Student: What is the target, and where does the binder sit?

Tutor: It is a tellurite resistance TerB family protein from Oscillatoriales, possibly just one domain. The site is a largely hydrophobic surface formed by helices and neighbouring loops, with charged residues around it. The minibinder rests its second helix there.

Student: Here is the target sequence: MPPTPPRDGKELFGNERAFPGAPVRSLKPAEALVAIFVLAAAADGKIVEEEKWALSANRVRMFKSYSGEQFKELFSQVLKLIEQHSSPAVFAAAKKALTPKQRQTAFAIAADLILADAVFTKEEKQFMIQLWHALEIPDEIGEKIIEVMNIKNFVWEEGEPVG

And here is the starting binder: GLRLEKKMLKIRIKKLKKKLNEKEKEFEIAFKIYEKNLGSATSEDDLNNVFWLLILIAVYATMIIMDQRAIKRIEKALQ

Here is the predicted structure of the unmutated complex.
Amino acid sequence: MPPTPPRDGKELFGNERAFPGAPVRSLKPAEALVAIFVLAAAADGKIVEEEKWALSANRVRMFKSYSGEQFKELFSQVLKLIEQHSSPAVFAAAKKALTPKQRQTAFAIAADLILADAVFTKEEKQFMIQLWHALEIPDEIGEKIIEVMNIKNFVWEEGEPVG
Amino acid sequence: GLRLEKKMLKIRIKKLKKKLNEKEKEFEIAFKIYEKNLGSATSEDDLNNVFWLLILIAVYATMIIMDQRAIKRIEKALQ
């Protein structure tokens, strides 16, 4: 019997984890975006393969003007929240801080990070479905985002025939 | 039975502690690379790399927190 808990999303989206505690403060949209990335990637566990990040290292446009010190402060604030609160509480606060359109952007970026290699498992697909439902992404949009990641991440052999 | 469940929990916690130690090592490596790169970052490409290092560091830190919480829950269940 495999032990529970790996990547089915319960540690991030589970309703049994609604513990009473100090309320999470209101998040700025940048904090919310980073919190969603970090929590989703951590729950999935996939992003630990750092070599592959160089192949998919894309700039996040909303952070284009950030200095290194502004990034440091942003990430420091997000980690403080994660240390002080449960993961579901921080995720809920991050979701609340974003408009529905911003949640779609956050999901697309999270999908890019989590599905960076061309081959992903049934468990990874199921996790991504759980994530988009938790963010209330319309099913049509969620499906399109995943389809685009499959297309973008397809790996072919050098010299494969055209057509 | 209860004895079998406790044995399974002991196996899980040992595996989790091993994985936690590996993540802590990766976190330390990533953080040292970040510190070197932040001090010398001058181009847009350098700053983009610093941003991605910060994401990596934050993900490892969060996984460590999650593992520590899971370990504490298992330790409490074994008492």

Tutor: All the structures and binding effects we discuss are computational predictions, with no experimental measurement behind them. Each mutant is made from the working design, the best so far, and compared with it.

Student: What does Phe51Arg do in the binder's second helix?

Tutor: It is expected to reduce affinity greatly. Phe51 nestles against target Val60, Phe63, Phe71 and Phe75, while the arginine mutant has no reliable placement. Burying a charge among those rings is probably costly.

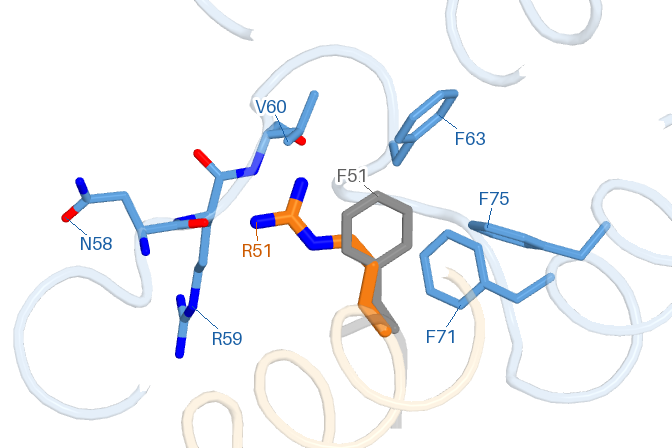
Phe51Arg overlaid on the earlier pose near target Phe63, Phe71 and Phe75, with the old side chain gray, the new one orange and target residues blue. The close-ups each come from a single predicted structure, whose polar contacts are dashed; the text counts only contacts that most of the models share.

Student: And the opposite charge, Phe51Glu?

Tutor: That too ranks far lower, with no dependable binding position. Since both charges fare badly, the likely problem is replacing a nonpolar ring in an oily patch.

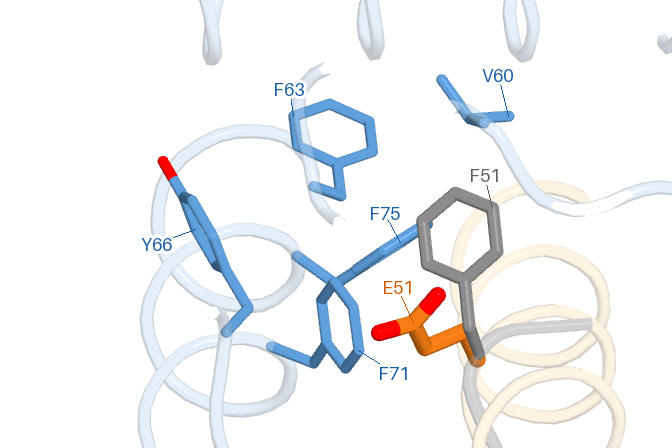
Phe51Glu overlaid on the earlier pose, with target Phe63, Phe71 and Phe75.

Student: What about Lys19Glu, in the first helix?

Tutor: By the model, this mutant is much less likely to bind, and its placement is uncertain. Binder Lys19 has no consistent target contact at this stage, so contacts don't explain the charge reversal's effect.

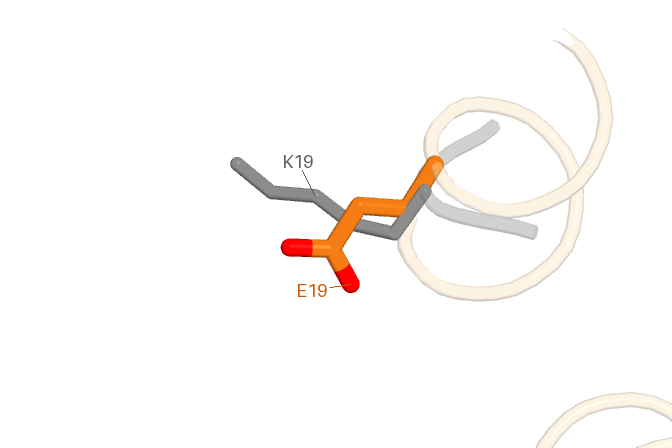
Lys19Glu overlaid on the earlier pose, with no target residue near enough to draw.

Student: How does Asp45Gly fare?

Tutor: It is predicted to be severely damaging. Asp45, early in the second helix, forms a salt bridge with target Arg59, and the mutant finds no trustworthy pose. Glycine removes the charge and tends to loosen helices, and either could matter.

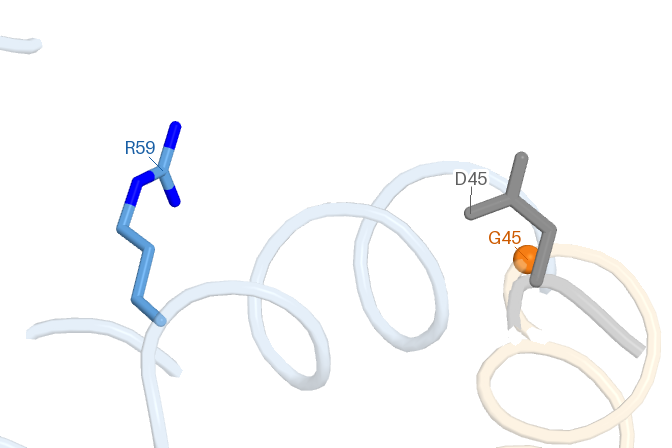
Asp45Gly beside target Arg59.

Student: What happens with Phe27Leu?

Tutor: It is expected to enhance affinity. Neither side chain at this first-helix position touches the target consistently, and binder Phe51 even loses its contact with target Val60. The contacts offer no explanation, though packing within the binder might change. Leu27 enters the working design.

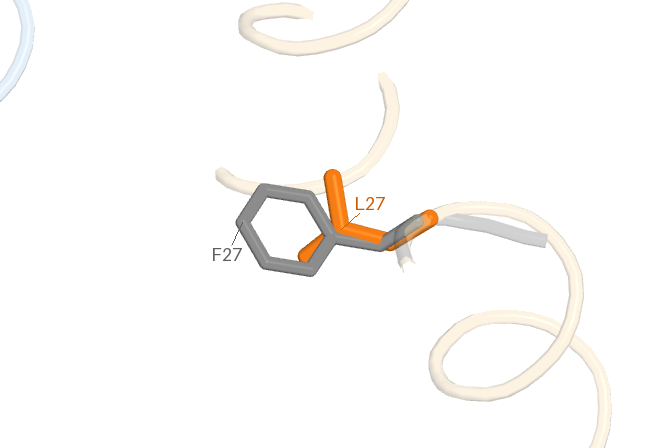
Phe27Leu, with no target residue close enough to show.

Student: And Ala58Gln?

Tutor: It ranks far lower. Ala58, in the second helix, fits its methyl group against target Val38, Phe75 and Leu79. With glutamine, no convincing complex emerges, perhaps because a long polar side chain suits neither the space nor its hydrophobic lining.

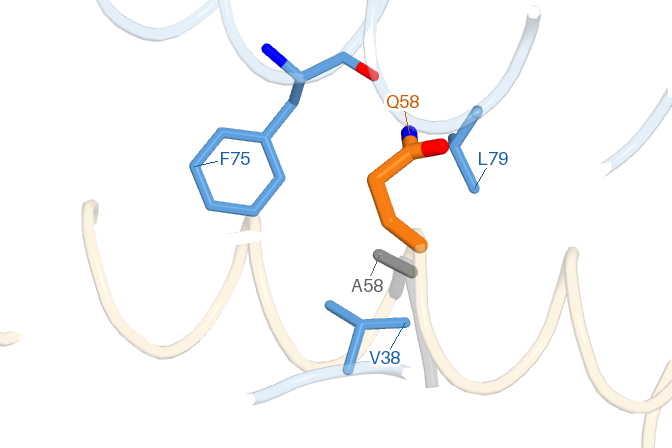
Ala58Gln overlaid on the earlier pose, with target Val38, Phe75 and Leu79.

Student: What does Tyr60Gly do?

Tutor: The model makes it much less likely to bind. Tyr60 leans on Ile47 in a target loop, whereas glycine only grazes target Val48. Binder Ile55, Leu56 and Met63 also lose contacts with target Trp53, Glu50 and Ile47, respectively. A side chain here may support that whole stretch of helix.

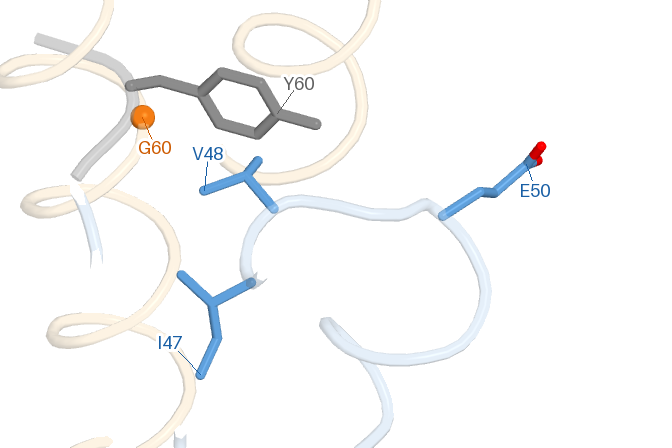
Tyr60Gly with target Ile47, Val48 and Glu50.

Student: How about Trp52Tyr?

Tutor: A large drop in affinity is expected. Trp52, in the second helix, lies against target Ala57, Asn58, Val60 and Leu113 and hydrogen-bonds to the Asn58 backbone. The tyrosine mutant cannot be placed reliably. Its differently shaped ring and polar tip may fit this mostly nonpolar spot poorly.

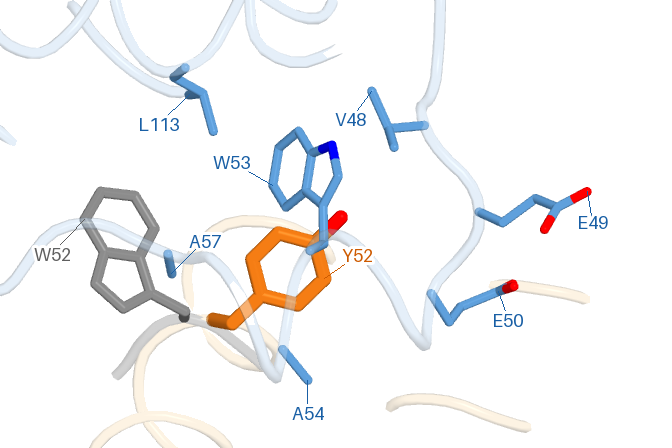
Trp52Tyr overlaid on the earlier pose, with target Trp53, Ala57 and Leu113.

Student: And Leu54Asp?

Tutor: That is predicted to be highly damaging. Binder Leu54 rests on target Phe71 and Phe75, and aspartate leaves the pose unresolved. A short, charged side chain would probably give up water without gaining a partner on those rings.

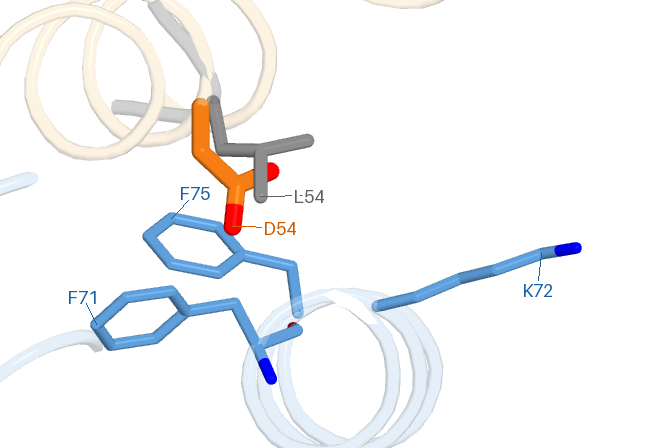
Leu54Asp overlaid on the earlier pose, with target Phe71, Lys72 and Phe75.

Student: What comes of Leu56Ala?

Tutor: It is predicted to be advantageous. Binder Leu56 presses on target Glu50 and Trp53, which alanine only brushes. The pose shifts: binder Lys23 now meets target Glu50 in a salt bridge, and binder Phe31 reaches target Gly68 as binder Leu38 leaves it. Removing bulk may let the helices settle more favorably. The working design now carries Leu27 and Ala56.

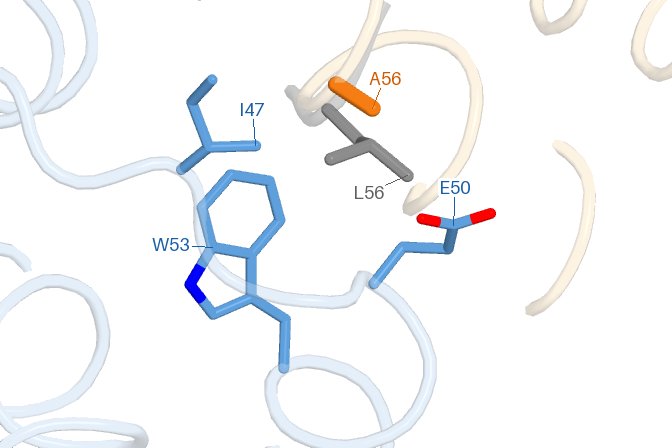
Leu56Ala with target Ile47, Glu50 and Trp53.

Student: What about Phe51Val?

Tutor: It ranks far lower. Phe51 sits against target Phe63, Phe71 and Phe75, but the mutant docks differently, putting valine by target Glu123, Gln126 and Phe127. Taken with the charged replacements, this suggests the patch needs size, and perhaps a ring, as well as hydrophobicity.

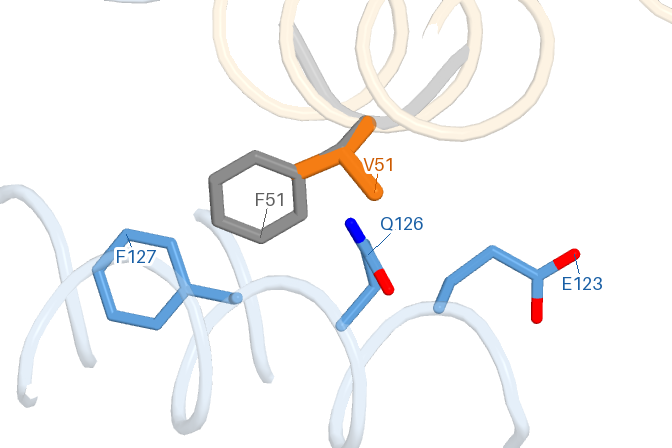
Phe51Val with the old binder overlaid on the new pose, near target Glu123, Gln126 and Phe127.

Student: How does Met63Gly compare?

Tutor: By the model, it is less likely to bind. Binder Met63 reaches target Arg7, Ala42 and Gly45, while glycine scarcely meets Ala42. The pose moves, and binder Lys23 and Phe31 lose their hold on target Glu50 and Gly68. Methionine's long side chain may help steady the helix.

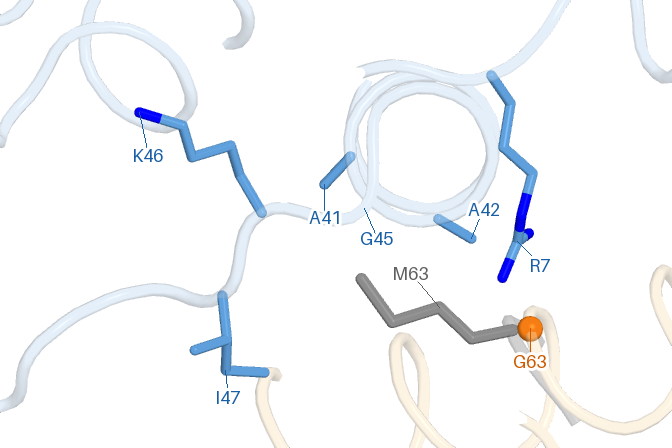
Met63Gly with target Arg7, Ala42 and Gly45.

Student: And Tyr60Met?

Tutor: It is predicted to be tolerated, ranking about level. Methionine touches target Ile47 more lightly than tyrosine does, and binder Lys23 loses its close packing with target Glu50. Given the glycine result, a substantial side chain seems to matter more than a ring. The working design keeps Tyr60.

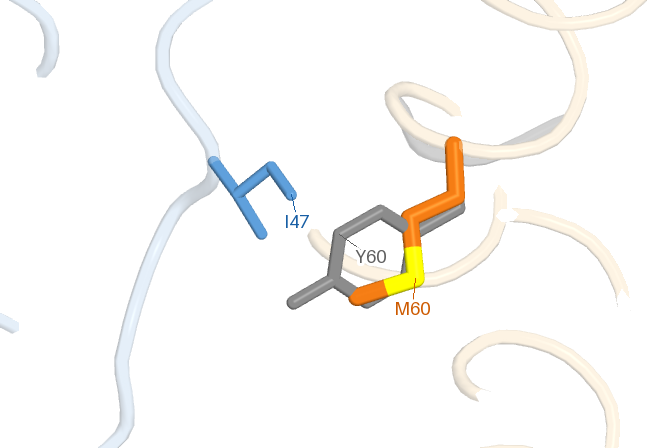
Tyr60Met beside target Ile47.

Student: What does Trp52Leu do?

Tutor: Expected affinity hardly changes. In the current pose, Trp52 contacts target Trp53, Ala54, Ala57 and Leu113, and leucine retains Trp53 and Ala54. A nonpolar side chain may suffice where tyrosine's hydroxyl is unwelcome, although tyrosine was assessed before the pose shifted. Trp52 stays.

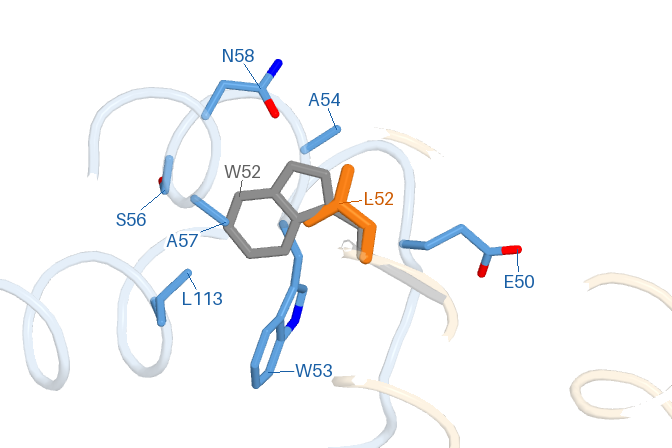
Trp52Leu with target Trp53, Ala54, Ala57 and Leu113.

Student: How about Ala58Pro?

Tutor: It is expected to reduce affinity sharply. Proline keeps alanine's contact with target Phe75 but loses Val38 and Leu79. The binder shifts, gaining contacts that include a hydrogen bond from its Trp52 to the target Glu50 backbone, but losing its Lys23 salt bridge. Proline lacks a backbone amide hydrogen and probably distorts the helix.

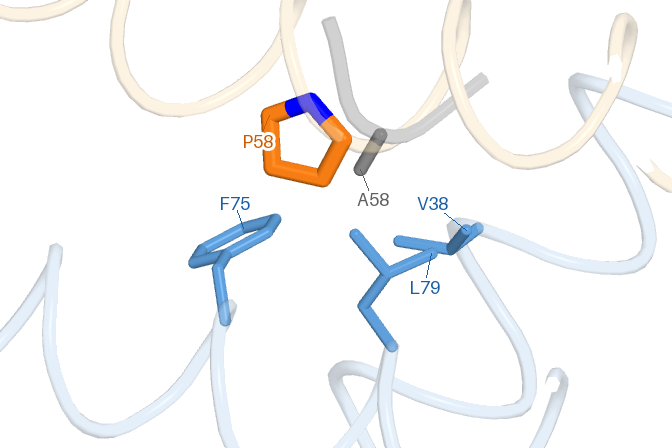
Ala58Pro with target Val38, Phe75 and Leu79.

Student: And Ala58Ser?

Tutor: This mutant ranks far lower too. Serine holds none of alanine's contacts steadily, the pose shifts, and the salt bridge from binder Lys23 to target Glu50 disappears. Together, the replacements suggest this spot wants something small, nonpolar and comfortable in a helix.

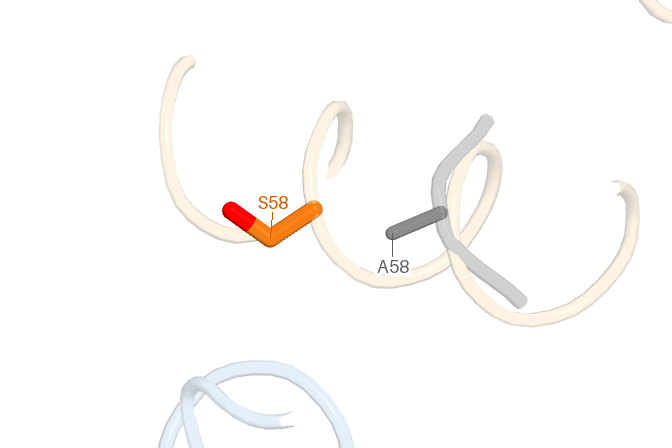
Ala58Ser with the old binder overlaid on the new pose and no target residue near enough to draw.

Student: What happens with Val59Ile?

Tutor: It ranks about the same. Binder Val59 touches target Val38, Ala41, Ala42 and Trp53, and isoleucine keeps Val38 and Ala41. Binder Trp52 and Ile55 lose target Leu113 and Trp53, but binder Glu26 is no longer close to the like-charged target Glu50. These changes may offset each other. Val59 remains.

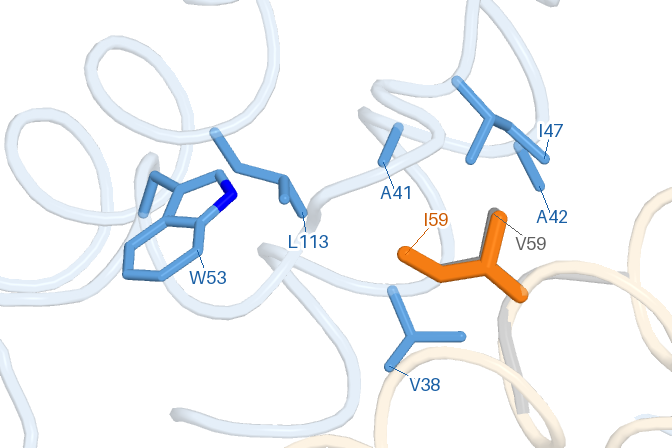
Val59Ile with target Val38, Ala41, Ala42 and Trp53.

Student: And Arg12His, in the first helix?

Tutor: The predicted effect is neutral. Arg12 touches target Thr4 and hydrogen-bonds to the Pro5 backbone, but lies near the positive target Arg7. Histidine rests against Thr4 and Pro5, so losing the bond may be balanced by less repulsion. Arg12 is retained.

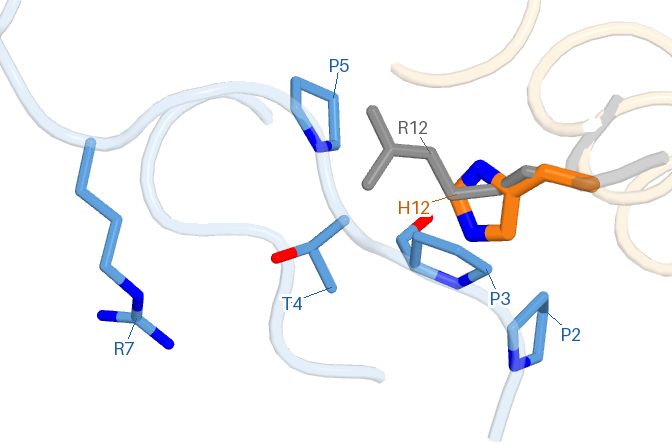
Arg12His with target Thr4, Pro5 and Arg7.

Student: Which design comes out best overall?

Tutor: The one carrying Phe27Leu and Leu56Ala, which ranks far higher than the start and has a confidently predicted interface. Its sequence is: GLRLEKKMLKIRIKKLKKKLNEKEKELEIAFKIYEKNLGSATSEDDLNNVFWLLIAIAVYATMIIMDQRAIKRIEKALQ

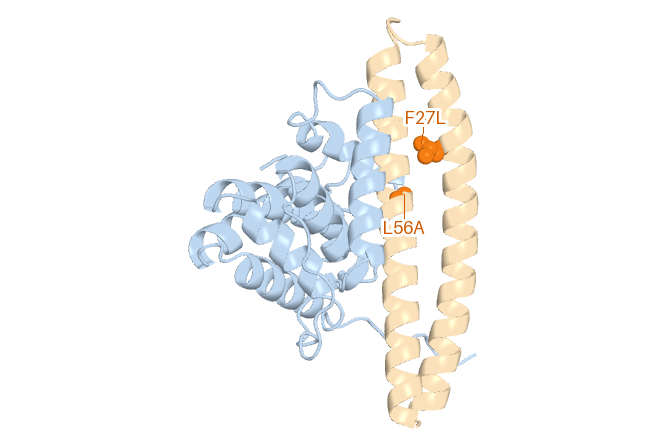
The final complex, with the target pale blue, the binder pale orange and the changed Leu27 and Ala56 side chains as orange spheres.

Student: So what does this target want from a binder?

Tutor: The predictions favor a hydrophobic face on the second helix. Binder Phe51 and Leu54 cover the aromatic patch around target Phe71 and Phe75, while Ala58 fits closely against target Val38, Phe75 and Leu79. Binder position 52 accepts tryptophan or leucine, 59 valine or isoleucine, and 60 tyrosine or methionine, and methionine is preferred to glycine at 63.

They also favor leucine over phenylalanine at 27, and alanine over leucine at 56, which accompanies a salt bridge from binder Lys23 to target Glu50. At the edge, position 12 takes arginine or histidine. The modelled changes to avoid are charge at 51 or 54, valine at 51, tyrosine at 52, polar residues or proline at 58, glutamate at 19, and glycine at 45, 60 or 63.